# Editing a minibinder against an anti-sigma factor antagonist

Our target is an anti-sigma factor antagonist from the Bacteroidota/Chlorobiota group.

Target sequence: MHNPSVMSFSVEPLNAETVVIRVGKALDFRNAAEFKAICQEQVQNGVRNFILDFSETGILDSTGLGAIFSLYRQVSPRNGQVVFASVSRPVQVVVQLTRTYKVFRQFPTVEAAQEALQQT

Starting minibinder: SEDEADRVYLDALYYIFSGDFERADRILSEADRLNLPILRELREYVRRMRERIRRAAGGEEAARLRKAYARDALAALREIREKLERRERRQ

Folding the sequences together gives this model.
């Protein structure tokens, strides 16, 4: 008996305005509400930039992507960004299908994303 | 503008993925003058989903349909894009 929806997200602060969210194995209808709650807490604490680490992620569905859009809609008016790092092949399929690469910049590593965000 | 088209598209997807087909339809209708095939196909899809939800026997069925259509939205988008790609190849 395994609960297919049990995933944990980790938050690593980089500075007062930027965090890395390690998405883990899935972001989908089972855990999207938890993702939104974690991100909302960070936004309330002044975070504007989110690096989403997809290195271990095998599932992204419409509900999960909707949660990412919700985050984008919260931070974009405050000149914040949501960027993707280490995008796995399954996640890339979703990004290409939805054409969301036009909004969510992609970086090969979290370190590359960190460096790019520091120069803005 | 292209930035406007992108914002409309992403806002519509947000509402579709949320099951809010009424707001998706409103956003897409307000952008009708952009005359972009992807936005027109999305609006056609949204209007079909709204009609099916309107025909539901009651509020509980309507709520179930909204969730089902929201979860199926990626597959629907895949079908739309395949349709548009076939039209481009035919000339």
């Amino acid at each position: 008996m395994h609960n297919p929806s049990v995933m944990s997200f980790s938050v690593e602060p980089l500075n007062a305005e930027t965090v890395v969210i390690r998405v883990g194995k899935a972001l989908d209808f089972r855990n999207a509400a938890e993702f939104k709650a974690i991100c909302q807490e960070q936004v309330q604490n002044g975070v504007r930039n989110f690096i989403l680490d997809f290195s271990e992620t095998g599932i992204l569905d419409s509900t999960g992507l909707g949660a990412i859009f919700s985050l984008y809609r919260q931070v974009s008016p405050r000149n914040g960004q949501v960027v993707f790092a280490s995008v796995s092949r399954p996640v890339q399929v979703v990004v290409q299908l939805t054409r969301t690469y036009k909004v969510f910049r992609q970086f090969p590593t979290v370190e590359a994303a960190q460096e790019a965000l520091q120069q803005t | 503008s292209e930035d406007e088209a992108d914002r409309v598209y992403l806002d519509a997807l947000y509402y579709i993925f949320s099951g809010d087909f009424e707001r998706a339809d409103r956003i897409l209708s307000e952008a009708d003058r952009l005359n972009l095939p992807i936005l027109r196909e999305l609006r056609e899809y949204v209007r079909r989903m709204r009609e099916r939800i309107r025909r539901a026997a009651g509020g509980e069925e309507a709520a179930r349909l909204r969730k089902a259509y929201a979860r199926d939205a990626l597959a629907a988008l895949r079908e739309i894009r395949e349709k548009l790609e076939r039209r481009e190849r035919r000339q």

The structures and binding effects we discuss are a model's predictions, presumably reasonable guesses, and none has been measured.

## R78K

We begin in the binder's fourth helix, where R78 rests against the target's L97. The R78K mutation is predicted to spare affinity for the target. Lysine keeps that contact, probably because it offers a similar hydrocarbon stalk. The starting design remains our template, the best design so far and the one we edit next.

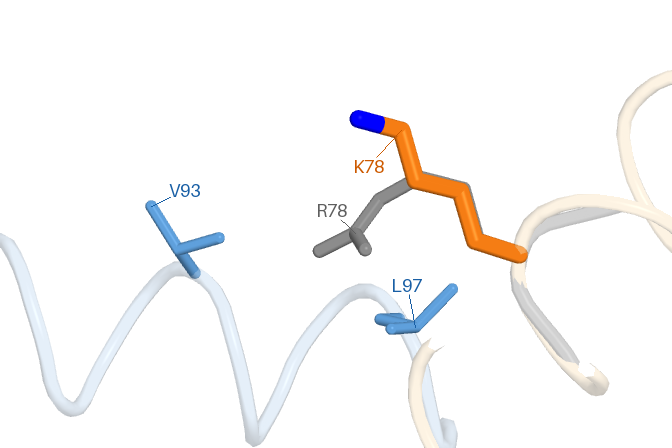
R78K near the target's V93 and L97, with the old side chain gray, the new one orange and target residues blue. These views use one predicted model apiece and draw its polar contacts as dashes; the text follows the consensus of the predictions, so the two can differ.

## Y14G and D72E

Y14, in the binder's first helix, lies against the target's F69, S70 and R73, while D72, in the fourth, makes no stable contact. The binder bearing Y14G and D72E outperforms the template in the prediction.

G14 only grazes the target's F69 and R73, and E72 its S62. But look at the neighbors: the binder's D11 gains a backbone hydrogen bond with target R73, its Y15 meets that same arginine, and its F17 reaches target T98. Removing the ring may let the helix settle, although this candidate alone cannot separate the edits. We carry both forward.

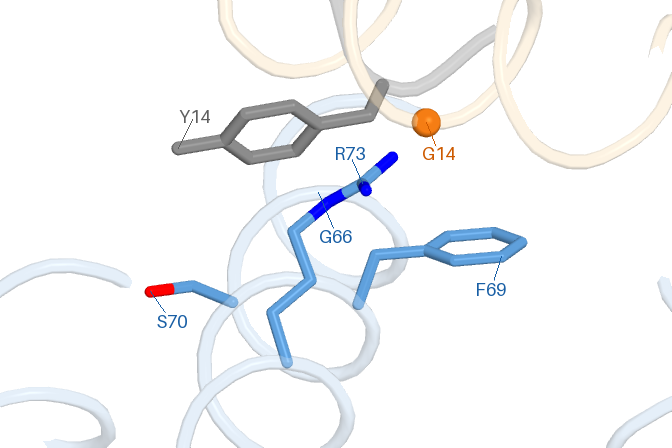
Y14G beside the target's G66, F69, S70 and R73.

## G14Q

Now take the binder's G14, which skims the target's F69 and R73, and make it glutamine. It seems from the model that the G14Q variant binds less strongly than the template.

Glutamine touches F69 and hydrogen-bonds to R73, yet the binder's D11 and Y15 lose their recently gained contacts with that arginine. As with tyrosine, a sizable side chain here may cost its neighbors more than it contributes. We keep glycine.

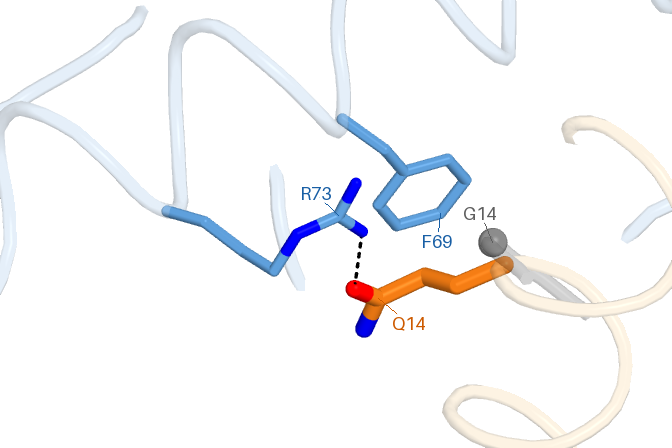
G14Q with the target's F69 and R73.

## E72D

The binder's E72 brushes the target's S62, and this candidate restores aspartate. Relative to the template, E72D is predicted to bind about the same. The shorter acid makes the same faint contact. That suggests the earlier gain came from Y14G. The template keeps E72.

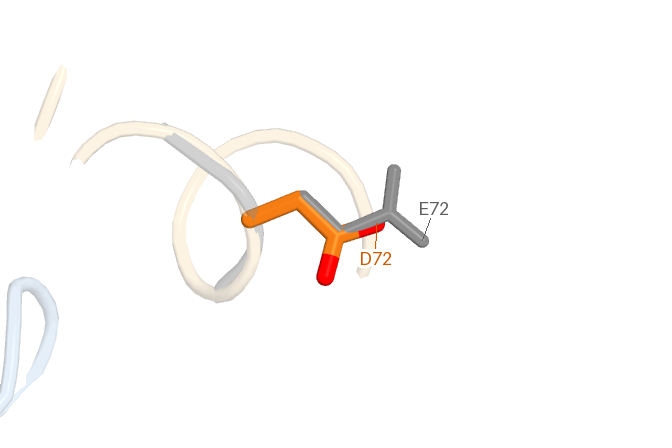
E72D, with no target residue close enough to be drawn.

## L10V, L13E and R81Q

In the first helix, L10 touches the target's T100 and V103, and L13 its T98. In the fourth, R81 hydrogen-bonds to the backbone of target L97 and lies against target R99, a like charge. Together, L10V, L13E and R81Q severely compromise predicted affinity.

V10 meets the target's F69, R99 and V103, E13 still touches T98, and Q81 keeps the backbone bond. However, the binder's Y9 loses its hold on target T98, and its L77 leaves target L97. An acid in this largely nonpolar patch may be costly, but we cannot single out one edit. The template stands.

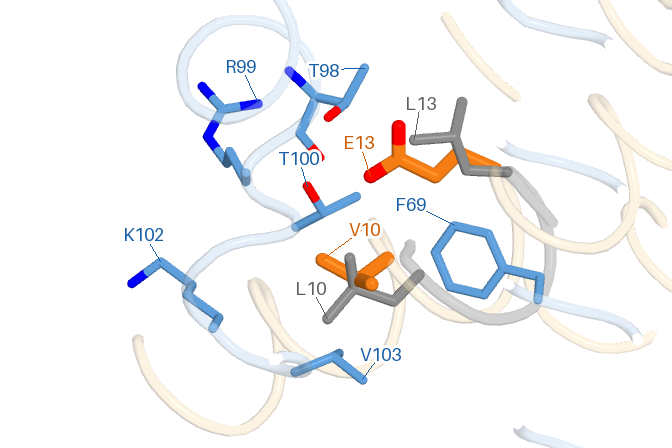
L10V and L13E among the target's F69, T98, R99, T100, K102 and V103.

## D6W

D6, early in the first helix, forms a salt bridge with the target's K102. The binder bearing D6W is predicted to underperform the template by a wide margin.

Tryptophan lies against the target's R99 and K102, but cannot pair with their charges. Contacts shift along the helix, too: the binder's L10 trades target T100 for Y72 and F104, and its L13 leaves target T98. The lost salt bridge and added bulk probably both matter, so D6 stays.

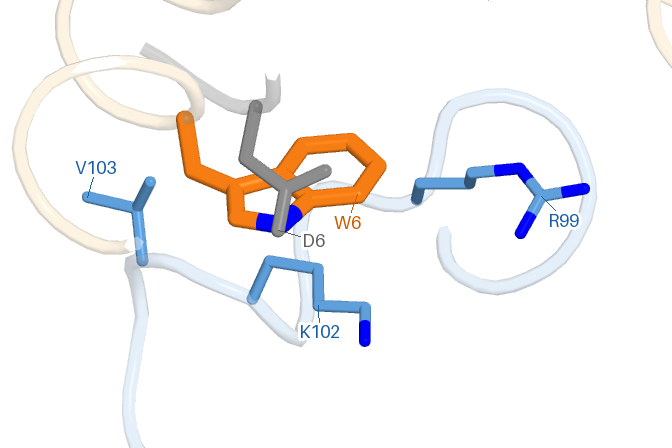
D6W near the target's R99, K102 and V103.

## L10F

We return to the binder's L10, sitting on the target's T100 and V103. The model suggests that the L10F variant binds more strongly than the template.

Phenylalanine keeps those partners and adds the target's F69, R99 and K102. Its broad, nonpolar ring plausibly fills space that leucine left open, outweighing the packing lost by the binder's D6 and L13. This candidate becomes the template.

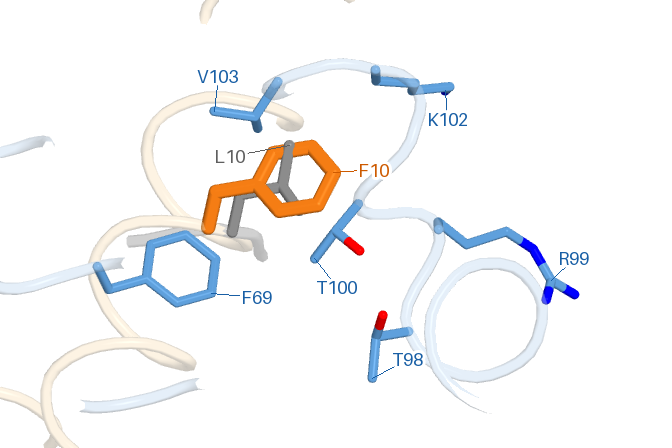
L10F with the target's F69, T98, R99, T100, K102 and V103.

## Y15W, R33Y and A73G

The binder's Y15 leans on the target's R73. Its R33, in the second helix, has no lasting target contact, and its A73, in the fourth, grazes target S62. Relative to the template, the combination of Y15W, R33Y and A73G probably binds better, according to the model.

W15 stays against the arginine, a good partner for an aromatic face, and Y33 still has no stable contact. G73 gains a backbone hydrogen bond with target S62, perhaps because losing the methyl group allows a closer approach. We cannot divide the credit, and all three edits go forward.

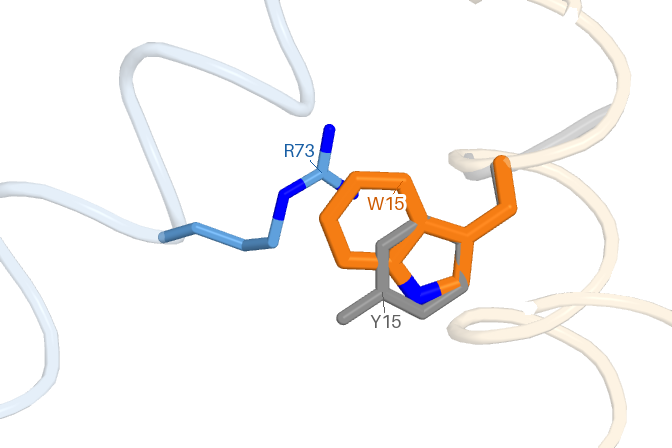
Y15W beside the target's R73.

## R71I, G73H and R81E

These edits all fall in the fourth helix. R71 touches the target's F29, both R71 and G73 make backbone hydrogen bonds with target S62, and R81 engages target L97 and R99. The R71I, G73H and R81E mutations sharply compromise predicted affinity.

The model finds no reliable placement for this binder, so we have no new contacts to read. Histidine may crowd the approach to S62, but that is conjecture. The template is unchanged.

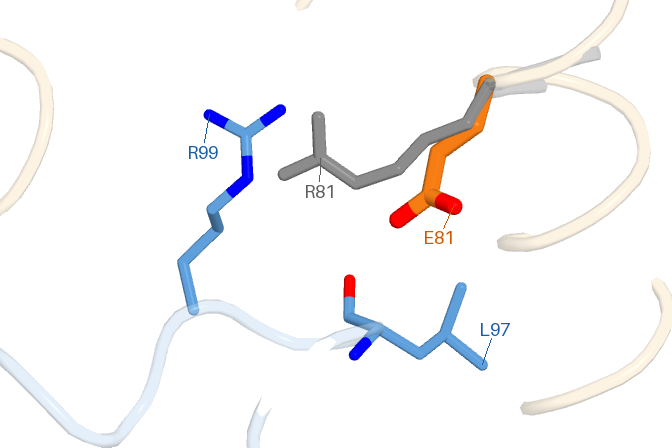
R81E near the target's L97 and R99, with the variant laid onto the earlier design's pose.

## R78P

Back to the binder's R78, resting on the target's L97. The binder bearing R78P falls far behind the template in the prediction.

Proline still touches L97, but the binder's L77 no longer does, and its Y9 loses the hydrogen bond to the backbone of target T98. Unlike arginine or lysine, proline cannot donate a backbone hydrogen bond, so it probably distorts the helix. We keep arginine.

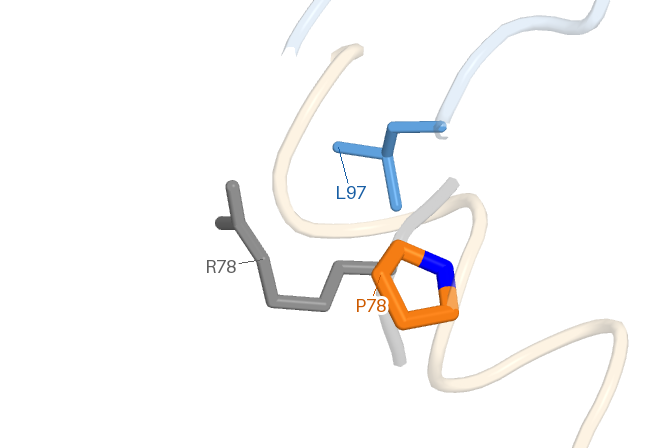
R78P beside the target's L97.

## S18L

S18, in the first helix, makes only glancing contact with the target's G66 and R73. It seems that the S18L variant binds about as strongly as the template in the model. Leucine settles against G66, and the binder's L13 regains target T98. The contacts do not tell us why that brings no gain. Serine stays.

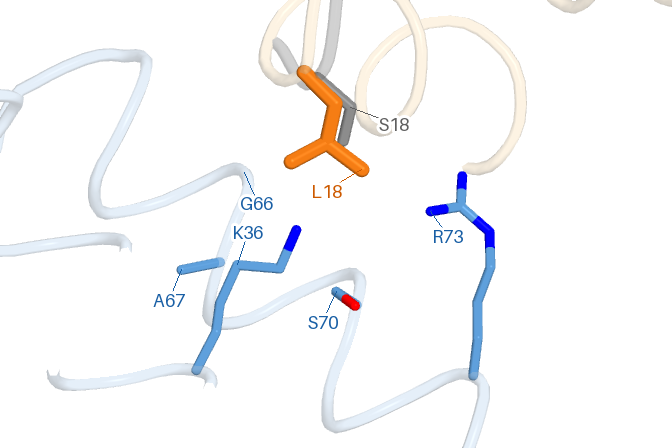
S18L with the target's K36, G66, A67, S70 and R73.

## F10W, S18L and L77R

The binder's F10 nestles among the target's F69, R99, T100, K102 and V103. Its S18 skims target G66 and R73, and its L77, in the fourth helix, covers target L97 and T98. Relative to the template, F10W with S18L and L77R is expected to bind far worse.

No dependable bound structure emerges. Since S18L alone was tolerated, suspicion falls on the larger ring at 10, the charge at 77, or both. We keep none of these edits.

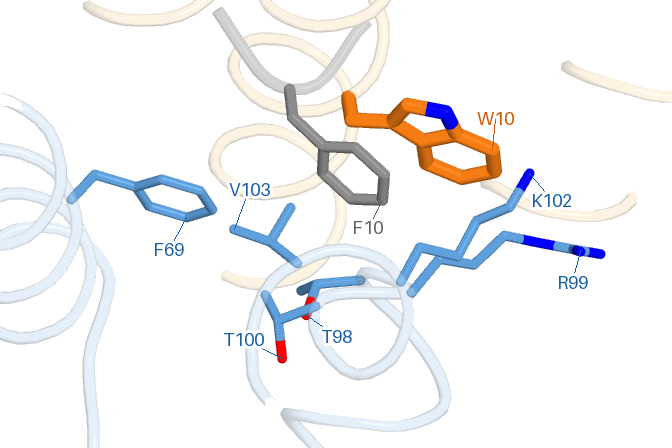
F10W among the target's F69, T98, R99, T100, K102 and V103.

## F10L and G73A

Here we restore two starting residues, replacing the binder's F10, with its broad contact from target F69 to V103, and its G73, with its backbone bond to target S62. The F10L and G73A mutations compromise predicted affinity.

Leucine reaches only the target's T100 and V103, and alanine loses the hydrogen bond. Small contact gains by the binder's D6, Y9 and L13 apparently do not compensate. This fits the earlier benefit of L10F, but leaves glycine's own contribution unsettled. The template stands.

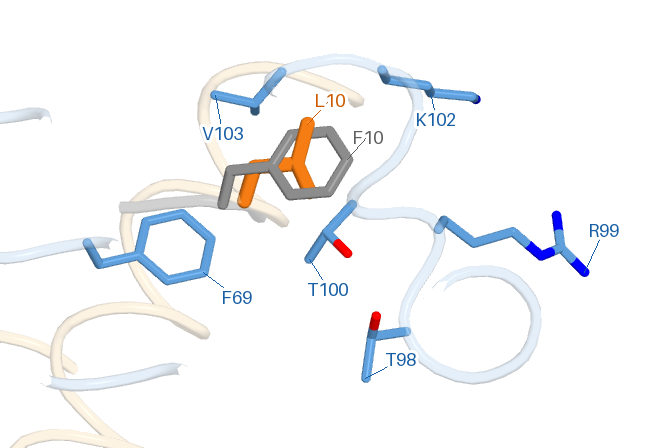
F10L with the target's F69, T98, R99, T100, K102 and V103.

## F10H, A70H and R71F

Again we edit the binder's F10, in its niche beside target F69 and V103. We also change A70, which grazes target S62 and T63, and R71, which contacts target F29 and S62. The binder bearing F10H, A70H and R71F is predicted to underperform the template badly.

H10 retains the target's R99, T100 and V103, but loses F69 and K102. H70 hydrogen-bonds to target T63, and both H70 and F71 touch target F29, yet position 71 loses its backbone bond with S62. The binder's F17 also leaves target F69. Poorer coverage of that ring may contribute, though the edits are entangled. We keep the template.

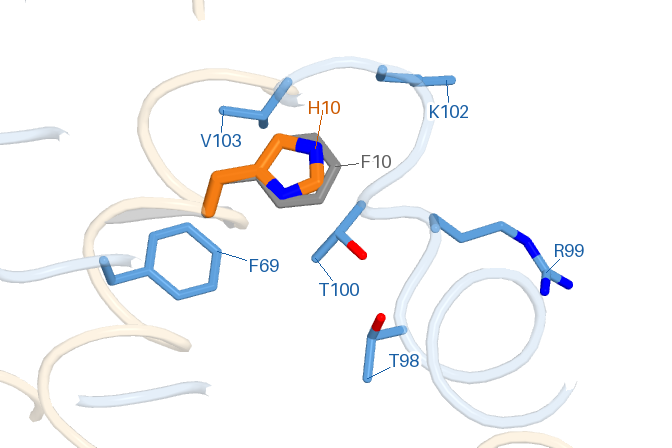
F10H among the target's F69, T98, R99, T100, K102 and V103.

## D6S, F10A and L74K

The binder's D6 pairs with target K102, and its F10 fills the neighboring niche. L74, in the fourth helix, sits against the target's D61, S62, V94 and L97. The model suggests that the D6S, F10A and L74K variant binds far less strongly than the template.

Its position on the target is too uncertain to interpret. Removing a salt bridge, removing a ring and putting charge against nonpolar residues could each hurt. Nothing is carried forward.

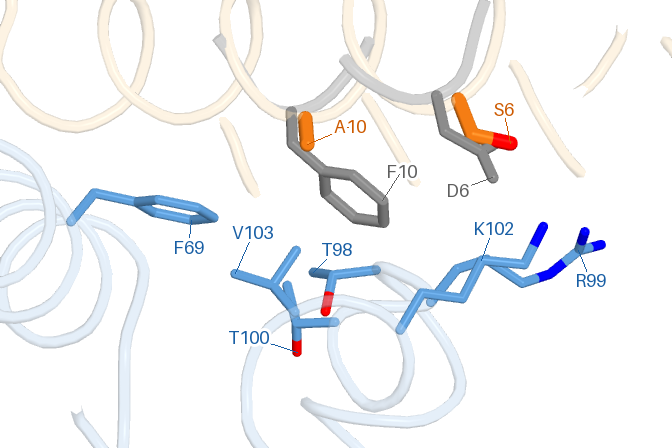
F10A and D6S near the target's F69, T98, R99, T100, K102 and V103, with the variant laid onto the earlier design's pose.

## E72L, G73H and L77Y

In the fourth helix, E72 brushes the target's S62, G73 makes a backbone bond with it, and L77 lies on target L97 and T98. Relative to the template, E72L with G73H and L77Y is computed to bind much worse.

L72 has no stable contact, H73 merely grazes S62, and Y77 keeps leucine's partners. Meanwhile, the binder's R71 loses its backbone bond with target S62, its L74 leaves target L97, and its F17 leaves target F69. Perhaps the added bulk props the helix away, though no edit is isolated. The template holds.

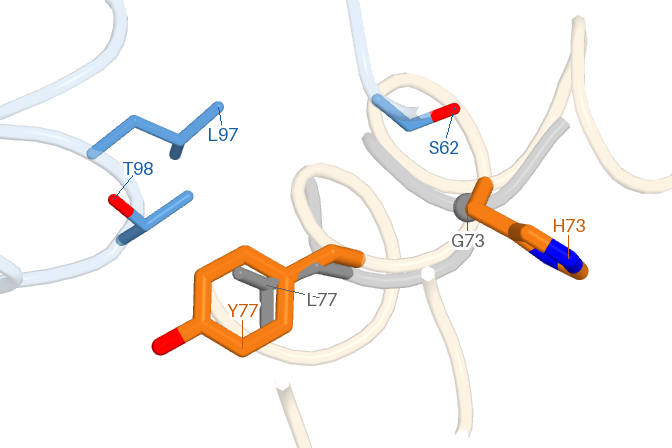
L77Y and G73H with the target's S62, L97 and T98.

## E2L, F17M and R78N

Near the binder's N-terminus, E2 just reaches the target's K102. Further along, F17 touches target S62, L65, F69 and T98, while R78 rests on target L97. The E2L, F17M and R78N mutations are predicted to spare affinity.

L2 lies against K102, M17 keeps only S62 and L65, and N78 stays on L97. The binder's D6 and L13 gain packing against target K102 and T98, respectively. Methionine may be a passable nonpolar substitute, or gains and losses may cancel. We leave the template as it is.

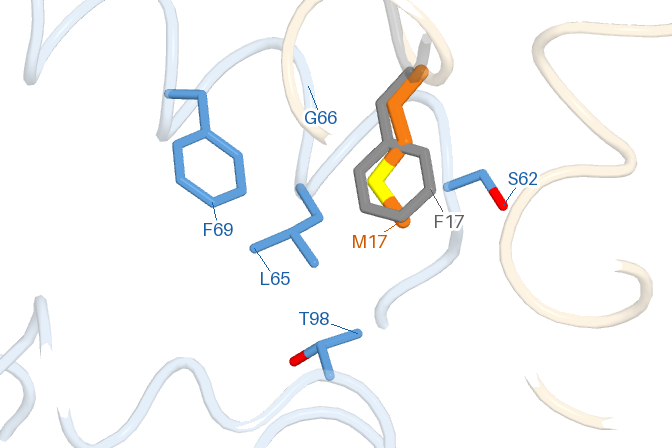
F17M with the target's S62, L65, G66, F69 and T98.

## L77A

Consider the binder's L77, which covers the target's L97 and T98. The binder bearing L77A underperforms the template in the prediction.

Alanine makes no lasting target contact. Although the binder's L74 picks up target T98, its F17 loses that contact, and its Y9 and R81 lose their hydrogen bonds to the target's backbone. Leucine's shape thus seems to support interactions from both helices, and we keep it.

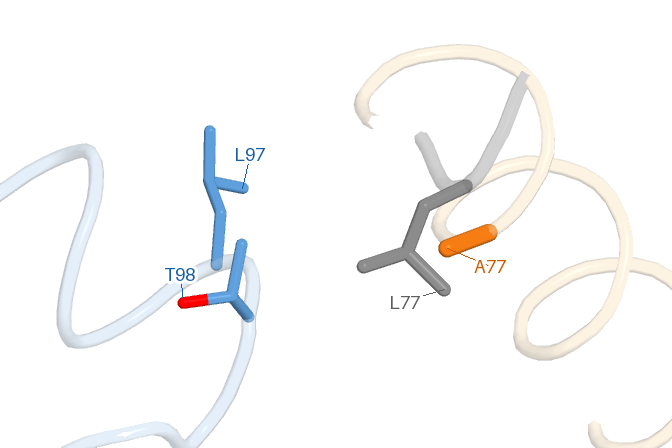
L77A beside the target's L97 and T98.

## The resulting design

The best design overall carries L10F, Y14G, Y15W, R33Y, D72E and A73G. It is predicted to bind far better than the starting design, and the model is confident of its interface.

Final sequence: SEDEADRVYFDALGWIFSGDFERADRILSEADYLNLPILRELREYVRRMRERIRRAAGGEEAARLRKAYAREGLAALREIREKLERRERRQ

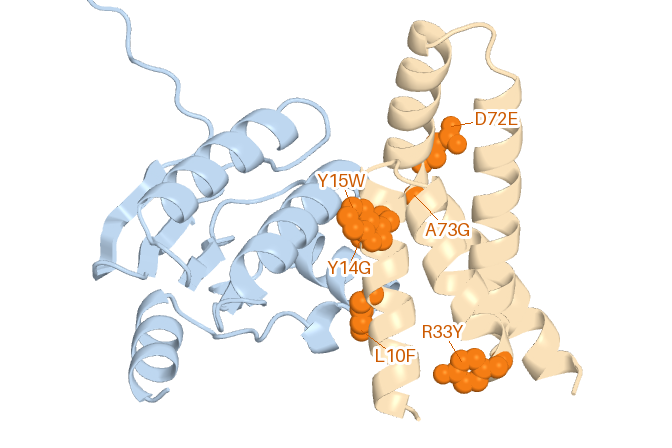
The final complex, with the target pale blue, the binder pale orange and side chains that differ from the start as orange spheres.

## What this target wants

So what do the predictions favor? On the binder's first helix, they favor phenylalanine at 10, reaching the target's F69 and V103, and aspartate at 6, pairing with target K102. Y9 hydrogen-bonds to the backbone of target T98, and a nonpolar residue at 17 covers target L65. At 14, glycine does better than tyrosine or glutamine, apparently letting an aromatic residue at 15 meet target R73.

On the fourth helix, the favored design places leucines at 74 and 77 against target L97, and R81 bonds to that residue's backbone. R71 and G73 make backbone bonds with target S62. Support for 71, 73, 74 and 81 is less direct, because each was edited only in combination.

Positions 18, 72 and 78 allow some variation. The predictions argue against proline at 78, tryptophan at 6 and alanine at 77, and more tentatively against bulk at 73 or charge at 13, 74 and 77. Above all, they favor side chains that fit without costing their neighbors a contact.